User: The target is the glycerol-3-phosphate responsive antiterminator from Eubacteriales: MIRFKHPTVIAAVRTDADFASALTSESRLIFDLMPSIRKVKERTDRAHQAGKRLFLHMDLVEGIGKDAAGLEYVREQGADGIISTRAGMIRPAKETGLLTVQRFFMVDSQSVRTAEETLKTTRADMIEVMPGLLPKVIEKLAVSGRTPVIAGGLIETVEEIRAAFAAGASAVSTAKVELWKNFARLTENVTADD

The starting binder is a nanobody: QLQLVETGGGLVKPGGSLRLSCVVSGFTYSVYYLAWVRQAPGKELEWVSSISLNSGSTYYEDSVKGRFTISTDNAKNTLYLQMSSLKPEDTAVYYCARDYDGGYLFSYWGQGTQVTVSS

Predicted structure:
Amino acid sequence: MIRFKHPTVIAAVRTDADFASALTSESRLIFDLMPSIRKVKERTDRAHQAGKRLFLHMDLVEGIGKDAAGLEYVREQGADGIISTRAGMIRPAKETGLLTVQRFFMVDSQSVRTAEETLKTTRADMIEVMPGLLPKVIEKLAVSGRTPVIAGGLIETVEEIRAAFAAGASAVSTAKVELWKNFARLTENVTADD
Amino acid sequence: QLQLVETGGGLVKPGGSLRLSCVVSGFTYSVYYLAWVRQAPGKELEWVSSISLNSGSTYYEDSVKGRFTISTDNAKNTLYLQMSSLKPEDTAVYYCARDYDGGYLFSYWGQGTQVTVSS
Repeated sequence: MIRFKHPTVIAAVRTDADFASALTSESRLIFDLMPSIRKVKERTDRAHQAGKRLFLHMDLVEGIGKDAAGLEYVREQGADGIISTRAGMIRPAKETGLLTVQRFFMVDSQSVRTAEETLKTTRADMIEVMPGLLPKVIEKLAVSGRTPVIAGGLIETVEEIRAAFAAGASAVSTAKVELWKNFARLTENVTADD
Repeated sequence: QLQLVETGGGLVKPGGSLRLSCVVSGFTYSVYYLAWVRQAPGKELEWVSSISLNSGSTYYEDSVKGRFTISTDNAKNTLYLQMSSLKPEDTAVYYCARDYDGGYLFSYWGQGTQVTVSS
């Protein structure tokens, strides 16, 4: 069972500039949405030197096989985990020792049921729901399972981060650089003053 | 499959000591950090201490610093938590865990071992 100490904000990056910004941010986890065989080693080394954990989105990765060999390669380069929509990527990644984030798009009323059924077989370490601000979906997934829920996509304000955390999300994944800073006050434990 | 088995819990009086053990098996990939976490009745799971398997560096939650010592015996694949000056607030189920991020992201614990500190 995987656990976050506190709800957190994950830096989702596409460009070199955003990756550099993530390295100096408050975010402890980075989702590389545009990984490439040409960059995995360098980005992994730089992330670790900055005290960050790096997850690679494998569905559209450039130059690396979307199979067990490709997964072993990224693990050998030091990647901490992967993100995928595909059960066929999640299961081998777990066997390789990578942390796994299974991404689900919530496009209709069946999407939640499909996600719950798929998780029974993949046993992903974490689930990311897209779009990010679907409180009833987050609540259902967070209550019904022990799998941490990441709210991803289209979260652009502090208020939206708070709403996702209030619904039970363990993390928010956002590409908006401004949200990678000053969130520590939002994610600290509620004091026991009351 | 990484497996973690905790032992050494029990009932002790305030000021007493216990040593918790965790046998680690099933290494199929690099594990860089191990940790102790605990859960008191009705409370959330909290991080207690971590140790780097590469450097031996140790880290402690503030309330246990100076009273608890985390260590490893590499020859026996065993993680220890030496607890001293125990307080009623230390009463919890203690789990060993894999630590991915300085106590902020952790996984893999067994059934735990109960520590009860009571007069």

Where do they meet?

Reply: The site centers on target strands, where hydrophobic Ile2, Phe4 and Leu99 lie near positively charged Arg3, Lys5, Arg28 and Arg53. The nanobody's CDR3 loop supplies most contacts, including backbone hydrogen bonds to target Arg3 and Lys5, while Tyr29 in CDR1 rests on target Gly97. Numbering is sequential along each chain, not by an antibody scheme. All structures and binding effects here are computed rather than measured, and may be mistaken.

User: The first trial is Tyr104Arg in CDR3. The tyrosine lies against target Lys5 and Arg28, pairing its backbone with that of Lys5. What happens?

Reply: Predicted binding is essentially unchanged, so the starting design remains the current lead. Arginine keeps the backbone bond and still leans on target Arg28, despite their like charges. This suggests that a long side chain can stand in for the ring.

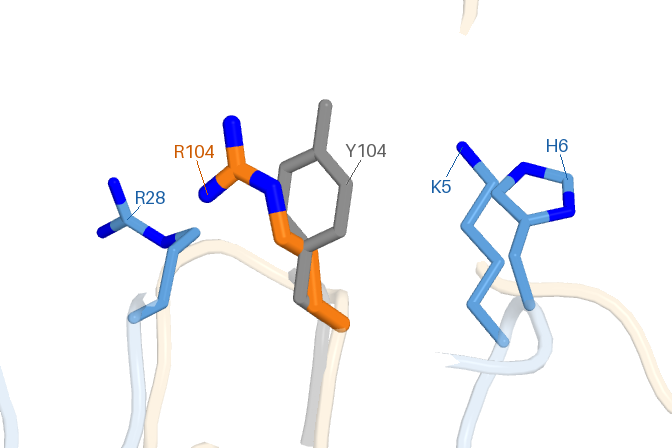
Tyr104Arg is shown with the old side chain in gray, the new one in orange, and target Lys5, His6 and Arg28 in blue. Throughout, dashed lines are the polar contacts of just the one model drawn; a bond that most other predictions lack is treated as absent in the text.

User: What about Arg98Gln with Asp101Trp, both in CDR3? Arg98 grazes target Gly97. Asp101 touches target Arg53 and holds Arg28 through a salt bridge and a backbone hydrogen bond.

Reply: The pair is predicted to bind worse. No reliable bound structure emerges, so the new contacts are unknown. Losing the salt bridge is a plausible cause, but the two effects cannot be separated.

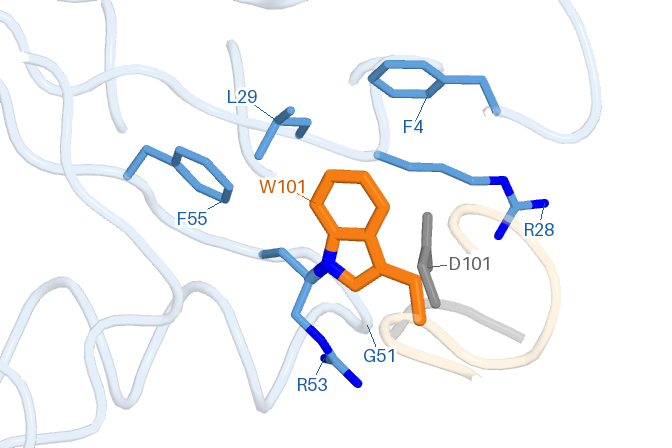
Asp101Trp is shown with nearby target residues, including Arg28, Leu29 and Arg53.

User: Phe106 in CDR3 rests on target Arg3, and their backbones share a hydrogen bond. How does Phe106Trp fare?

Reply: Predicted binding is improved, and this variant becomes the current lead. Tryptophan makes the same contacts, so no new partner explains the gain. Its broader ring may cover the arginine more fully.

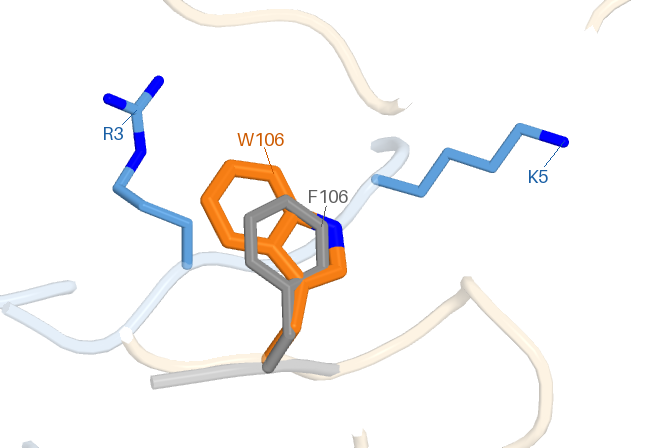
Phe106Trp appears beside target Arg3 and Lys5.

User: Next come Leu105Tyr and Tyr108Val in CDR3. Leu105 sits on target Ile2 and Phe4, while Tyr108 lies against target Met1 and pairs with its backbone.

Reply: The combination is computed to be unfavorable. Tyr105 keeps both partners and adds target Leu29, but Val108 loses the backbone bond and hardly reaches Met1. Binder Asp101 also slips off target Arg53, and binder Tyr104 stops packing against target Lys5. These losses may outweigh the added contact, though neither mutation is tested alone.

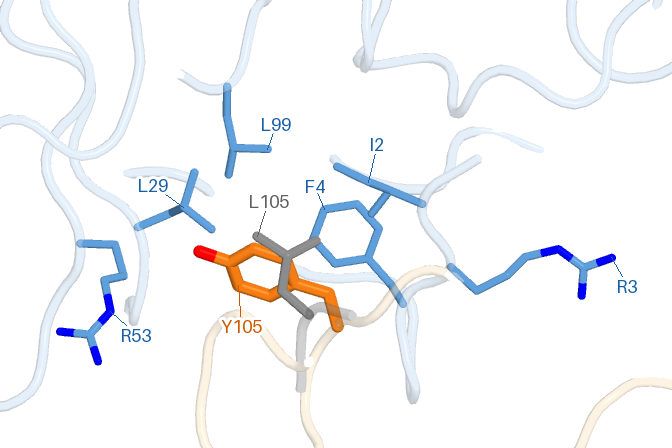
Leu105Tyr is drawn among target residues including Ile2, Phe4 and Leu29.

User: Suppose that same leucine on target Ile2 and Phe4, and tyrosine on target Met1, undergo Leu105Asn and Tyr108Glu instead?

Reply: Predicted binding is sharply reduced, and the nanobody cannot be placed with confidence. Both mutations bring polar groups to hydrophobic partners, which probably suits this surface poorly.

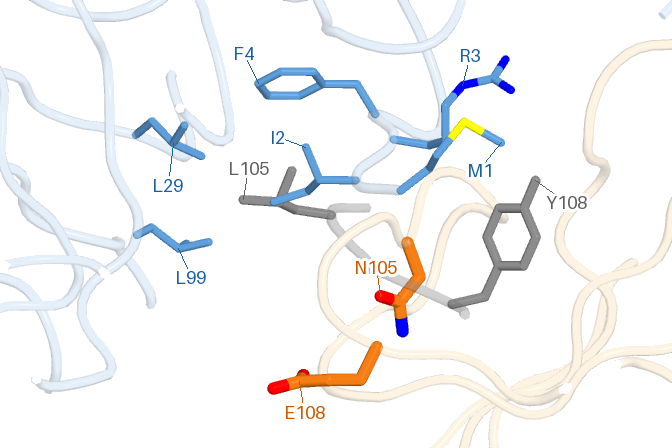
Leu105Asn and Tyr108Glu are laid onto the earlier design's pose near target Met1, Ile2 and Phe4.

User: Tyr104 touches two positive target residues, Lys5 and Arg28. What does Tyr104Glu do?

Reply: It is predicted to bind worse than the current lead. Glutamate retains those contacts and adds a hydrogen bond to target His6, while binder Asp101 loses its packing on target Arg53. The contacts do not clearly explain the decline, although stripping water from a carboxylate may cost more than it returns.

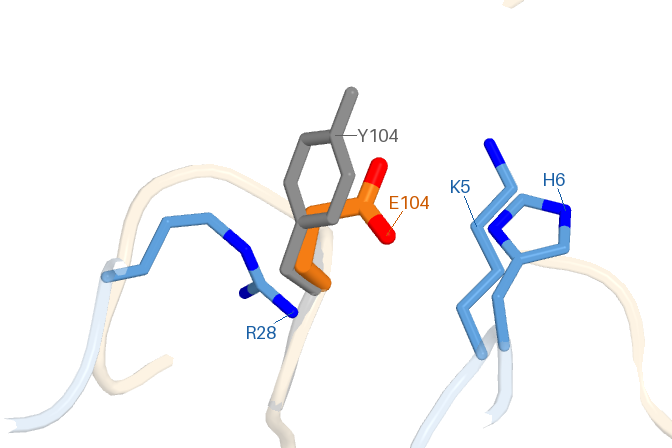
Tyr104Glu is shown with target Lys5, His6 and Arg28.

User: And Tyr104Asp, which puts a shorter acid in place of the ring on target Lys5 and Arg28?

Reply: That is computed to be strongly unfavorable, with no dependable structure to inspect. Aspartate may be too short for the packing that tyrosine, arginine and glutamate all provide.

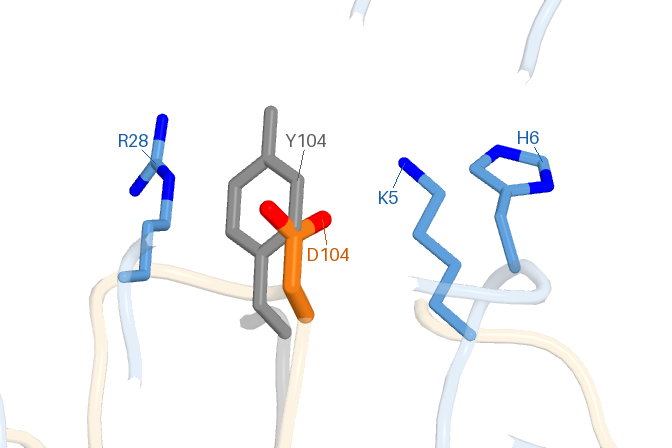
Target Lys5, His6 and Arg28 accompany Tyr104Asp.

User: Gly103 in CDR3 only brushes target Lys5. What follows from Gly103Tyr?

Reply: The variant is predicted to bind far worse, and its placement is uncertain. Glycine permits backbone angles that other residues resist, so the loop may need it here, or may simply lack room for a ring.

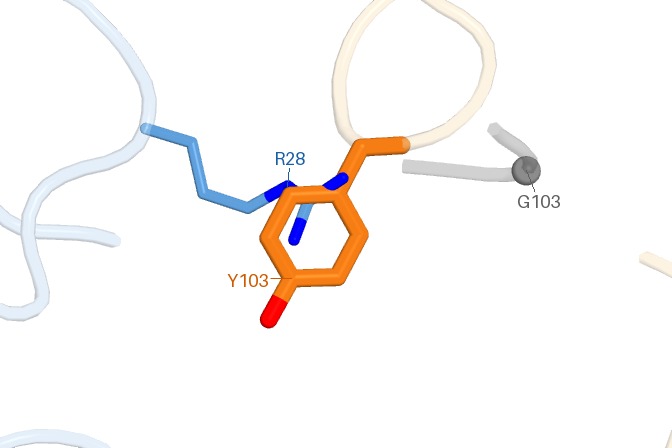
Gly103Tyr is superimposed on the earlier design's pose beside target Arg28.

User: Leu105Ile exchanges the leucine on target Ile2 and Phe4 for its isomer. What is the effect?

Reply: Predicted binding is reduced. Isoleucine keeps target Phe4 and reaches Leu29, but lets go of Ile2. Since both side chains are similarly hydrophobic, shape is the likely issue, with a branch next to the backbone fitting less well.

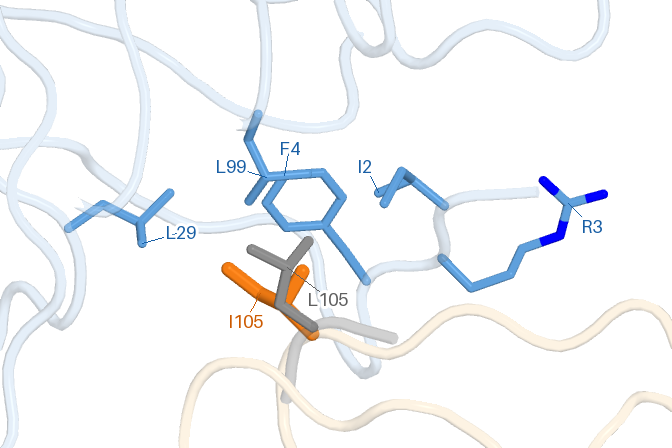
Leu105Ile appears with target residues including Ile2, Phe4 and Leu29.

User: How about Asp101Glu, lengthening the acid that forms a salt bridge with target Arg28 and touches Arg53?

Reply: This is computed to be highly unfavorable, and no trustworthy pose results. The charge is preserved, which suggests that the exact reach of the carboxylate matters.

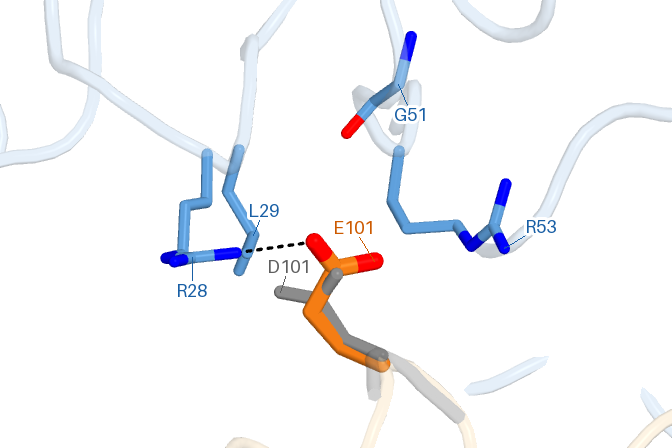
Asp101Glu is drawn with target Arg28, Leu29, Gly51 and Arg53.

User: Gly102 in CDR3 has no consistent contact with the target. What happens with Gly102Arg?

Reply: It is predicted to bind better, and joins Trp106 in the current lead. Arginine hydrogen-bonds to the backbone of target Gly51. That bond may outweigh two apparent costs: the new charge sits near target Arg28, and binder Leu105 loses contact with target Ile2.

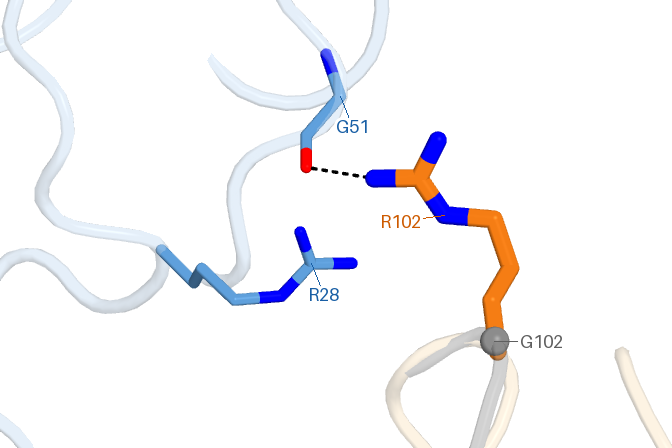
Gly102Arg is shown alongside target Arg28 and Gly51.

User: In this lead, Asp101 still pairs with target Arg28 and rests on Arg53. What does Asp101Thr do?

Reply: Predicted binding is greatly reduced. Threonine stays against target Arg53 but cannot form the salt bridge. Binder Leu105 picks up target Ile2 and Leu29, while binder Tyr100 loses Ile2. The missing bridge seems the likeliest cause.

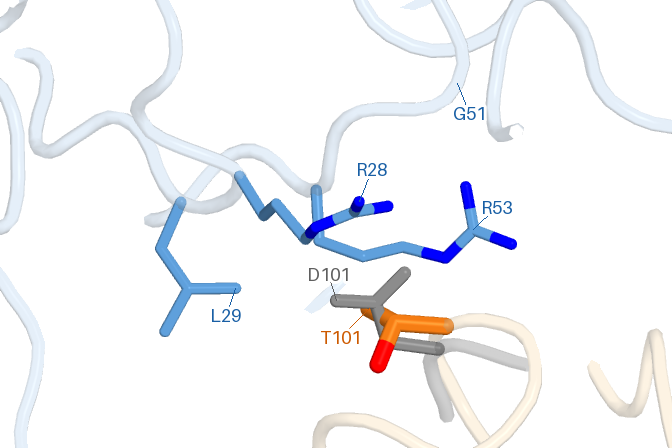
Target Arg28, Leu29, Gly51 and Arg53 are drawn around Asp101Thr.

User: And Asp101Lys, reversing the charge that faces target Arg28 and Arg53?

Reply: This variant is predicted to bind much worse, with no convincing bound arrangement. Lysine removes the salt bridge and probably adds repulsion from both arginines.

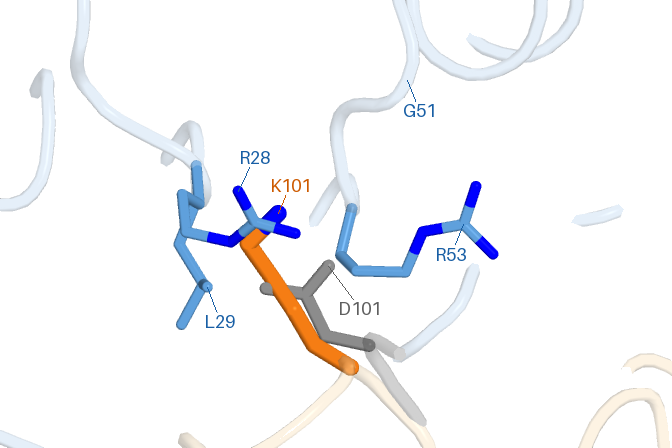
Asp101Lys is overlaid on the earlier design's pose with target Arg28, Leu29, Gly51 and Arg53.

User: The next trial applies Tyr104Asp with binder Arg102 now present. The tyrosine still lies on target Lys5 and Arg28. How does it compare?

Reply: Once again, predicted binding is sharply reduced. This time the model shows aspartate keeping the backbone bond to target Lys5 and forming a salt bridge with Arg28, while losing the packing against both. Apparently a charge pair cannot replace that coverage.

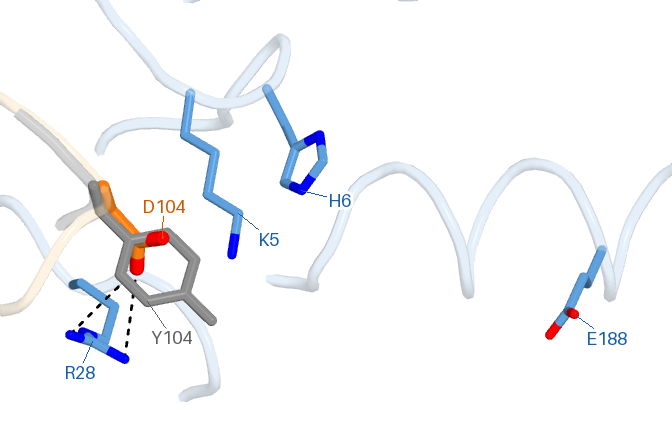
Tyr104Asp appears with target Lys5, His6, Arg28 and Glu188.

User: Arg98, at the base of CDR3, makes only glancing contact with target Gly97. What about Arg98Tyr?

Reply: The mutation is computed to be unfavorable. Tyrosine finds no lasting target partner, although in CDR1, Ser30 gains a hydrogen bond to the backbone of target Gly97 and Tyr32 engages target Arg53 and Asp80. These contacts leave the decline unexplained; perhaps arginine supports the loop's shape.

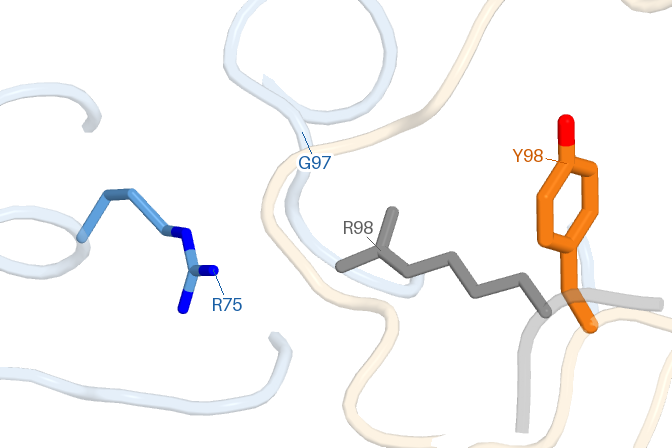
Arg98Tyr is shown with target Arg75 and Gly97.

User: Now take Ser30Asn in CDR1 with Leu105Trp in CDR3. In the current lead, Ser30 just grazes target Arg75 and Leu105 rests on target Phe4.

Reply: Together they are predicted to bind better, and both are carried forward. Asn30 hydrogen-bonds to target Asp80 and the backbone of Gly78, and its own backbone bonds to target Arg53. Trp105 spreads across target Ile2, Phe4, Leu29, Arg53, Phe55 and Leu99. Binder Tyr32 and Tyr100 also engage Arg53, while binder Asp101 leaves it and Tyr104 stops packing on target Lys5. Fuller hydrophobic packing and the new hydrogen bonds may both help, but neither mutation can be credited alone.

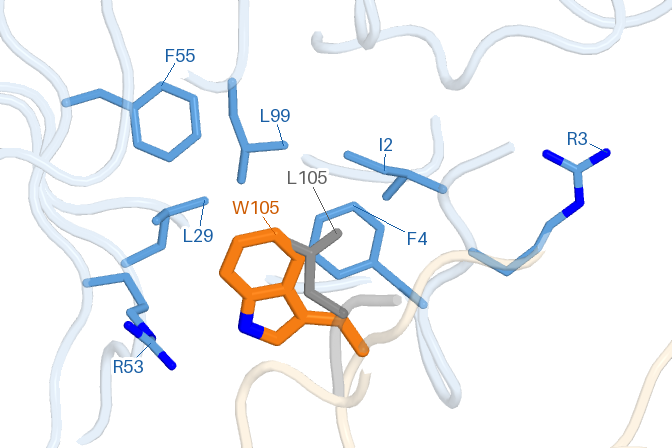
Leu105Trp is drawn among target Ile2, Arg3, Phe4, Leu29, Arg53, Phe55 and Leu99.

User: Which design ranks highest overall?

Reply: The one combining Ser30Asn, Gly102Arg, Leu105Trp and Phe106Trp has a confidently modelled interface and is predicted to bind far better than the start. Its sequence is: QLQLVETGGGLVKPGGSLRLSCVVSGFTYNVYYLAWVRQAPGKELEWVSSISLNSGSTYYEDSVKGRFTISTDNAKNTLYLQMSSLKPEDTAVYYCARDYDRGYWWSYWGQGTQVTVSS

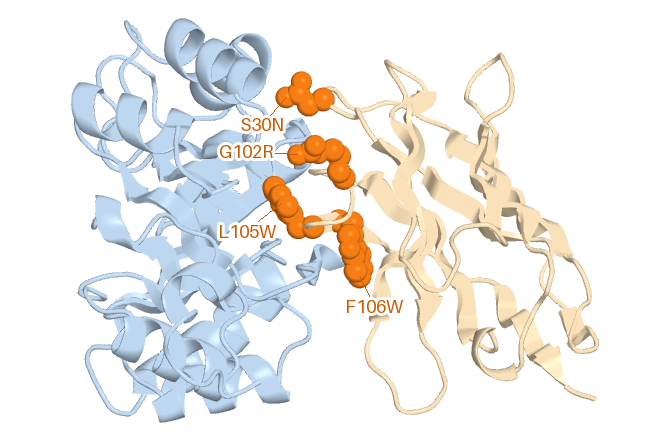
The whole complex shows the target in pale blue and the binder in pale orange, with side chains that differ from the start as orange spheres.

User: So what does this target want from a binder?

Reply: The predictions favor a CDR3 that runs along the target's first residues, with binder positions 104, 106 and 108 pairing backbone to backbone with target Lys5, Arg3 and Met1, respectively. They favor tyrosine or arginine at 104 and tryptophan at 106, with tyrosine retained at 108. Binder position 101 calls for aspartate, which reaches target Arg28, and arginine is preferred to glycine at 102.

They also favor, as a pair, tryptophan at binder position 105 over the hydrophobic patch around target Phe4 and asparagine at 30 beside target Arg53, Gly78 and Asp80. Binder Tyr29, Tyr32 and Tyr100 add aromatic packing nearby.

In the binder, the predictions argue against acids at 104, isoleucine at 105, tyrosine in place of Arg98 or Gly103, and polar replacements at 105 and 108 together. Even glutamate at 101 is disfavored. Although the site is rich in positive residues, side-chain shape and reach appear to matter more than simply adding negative charge.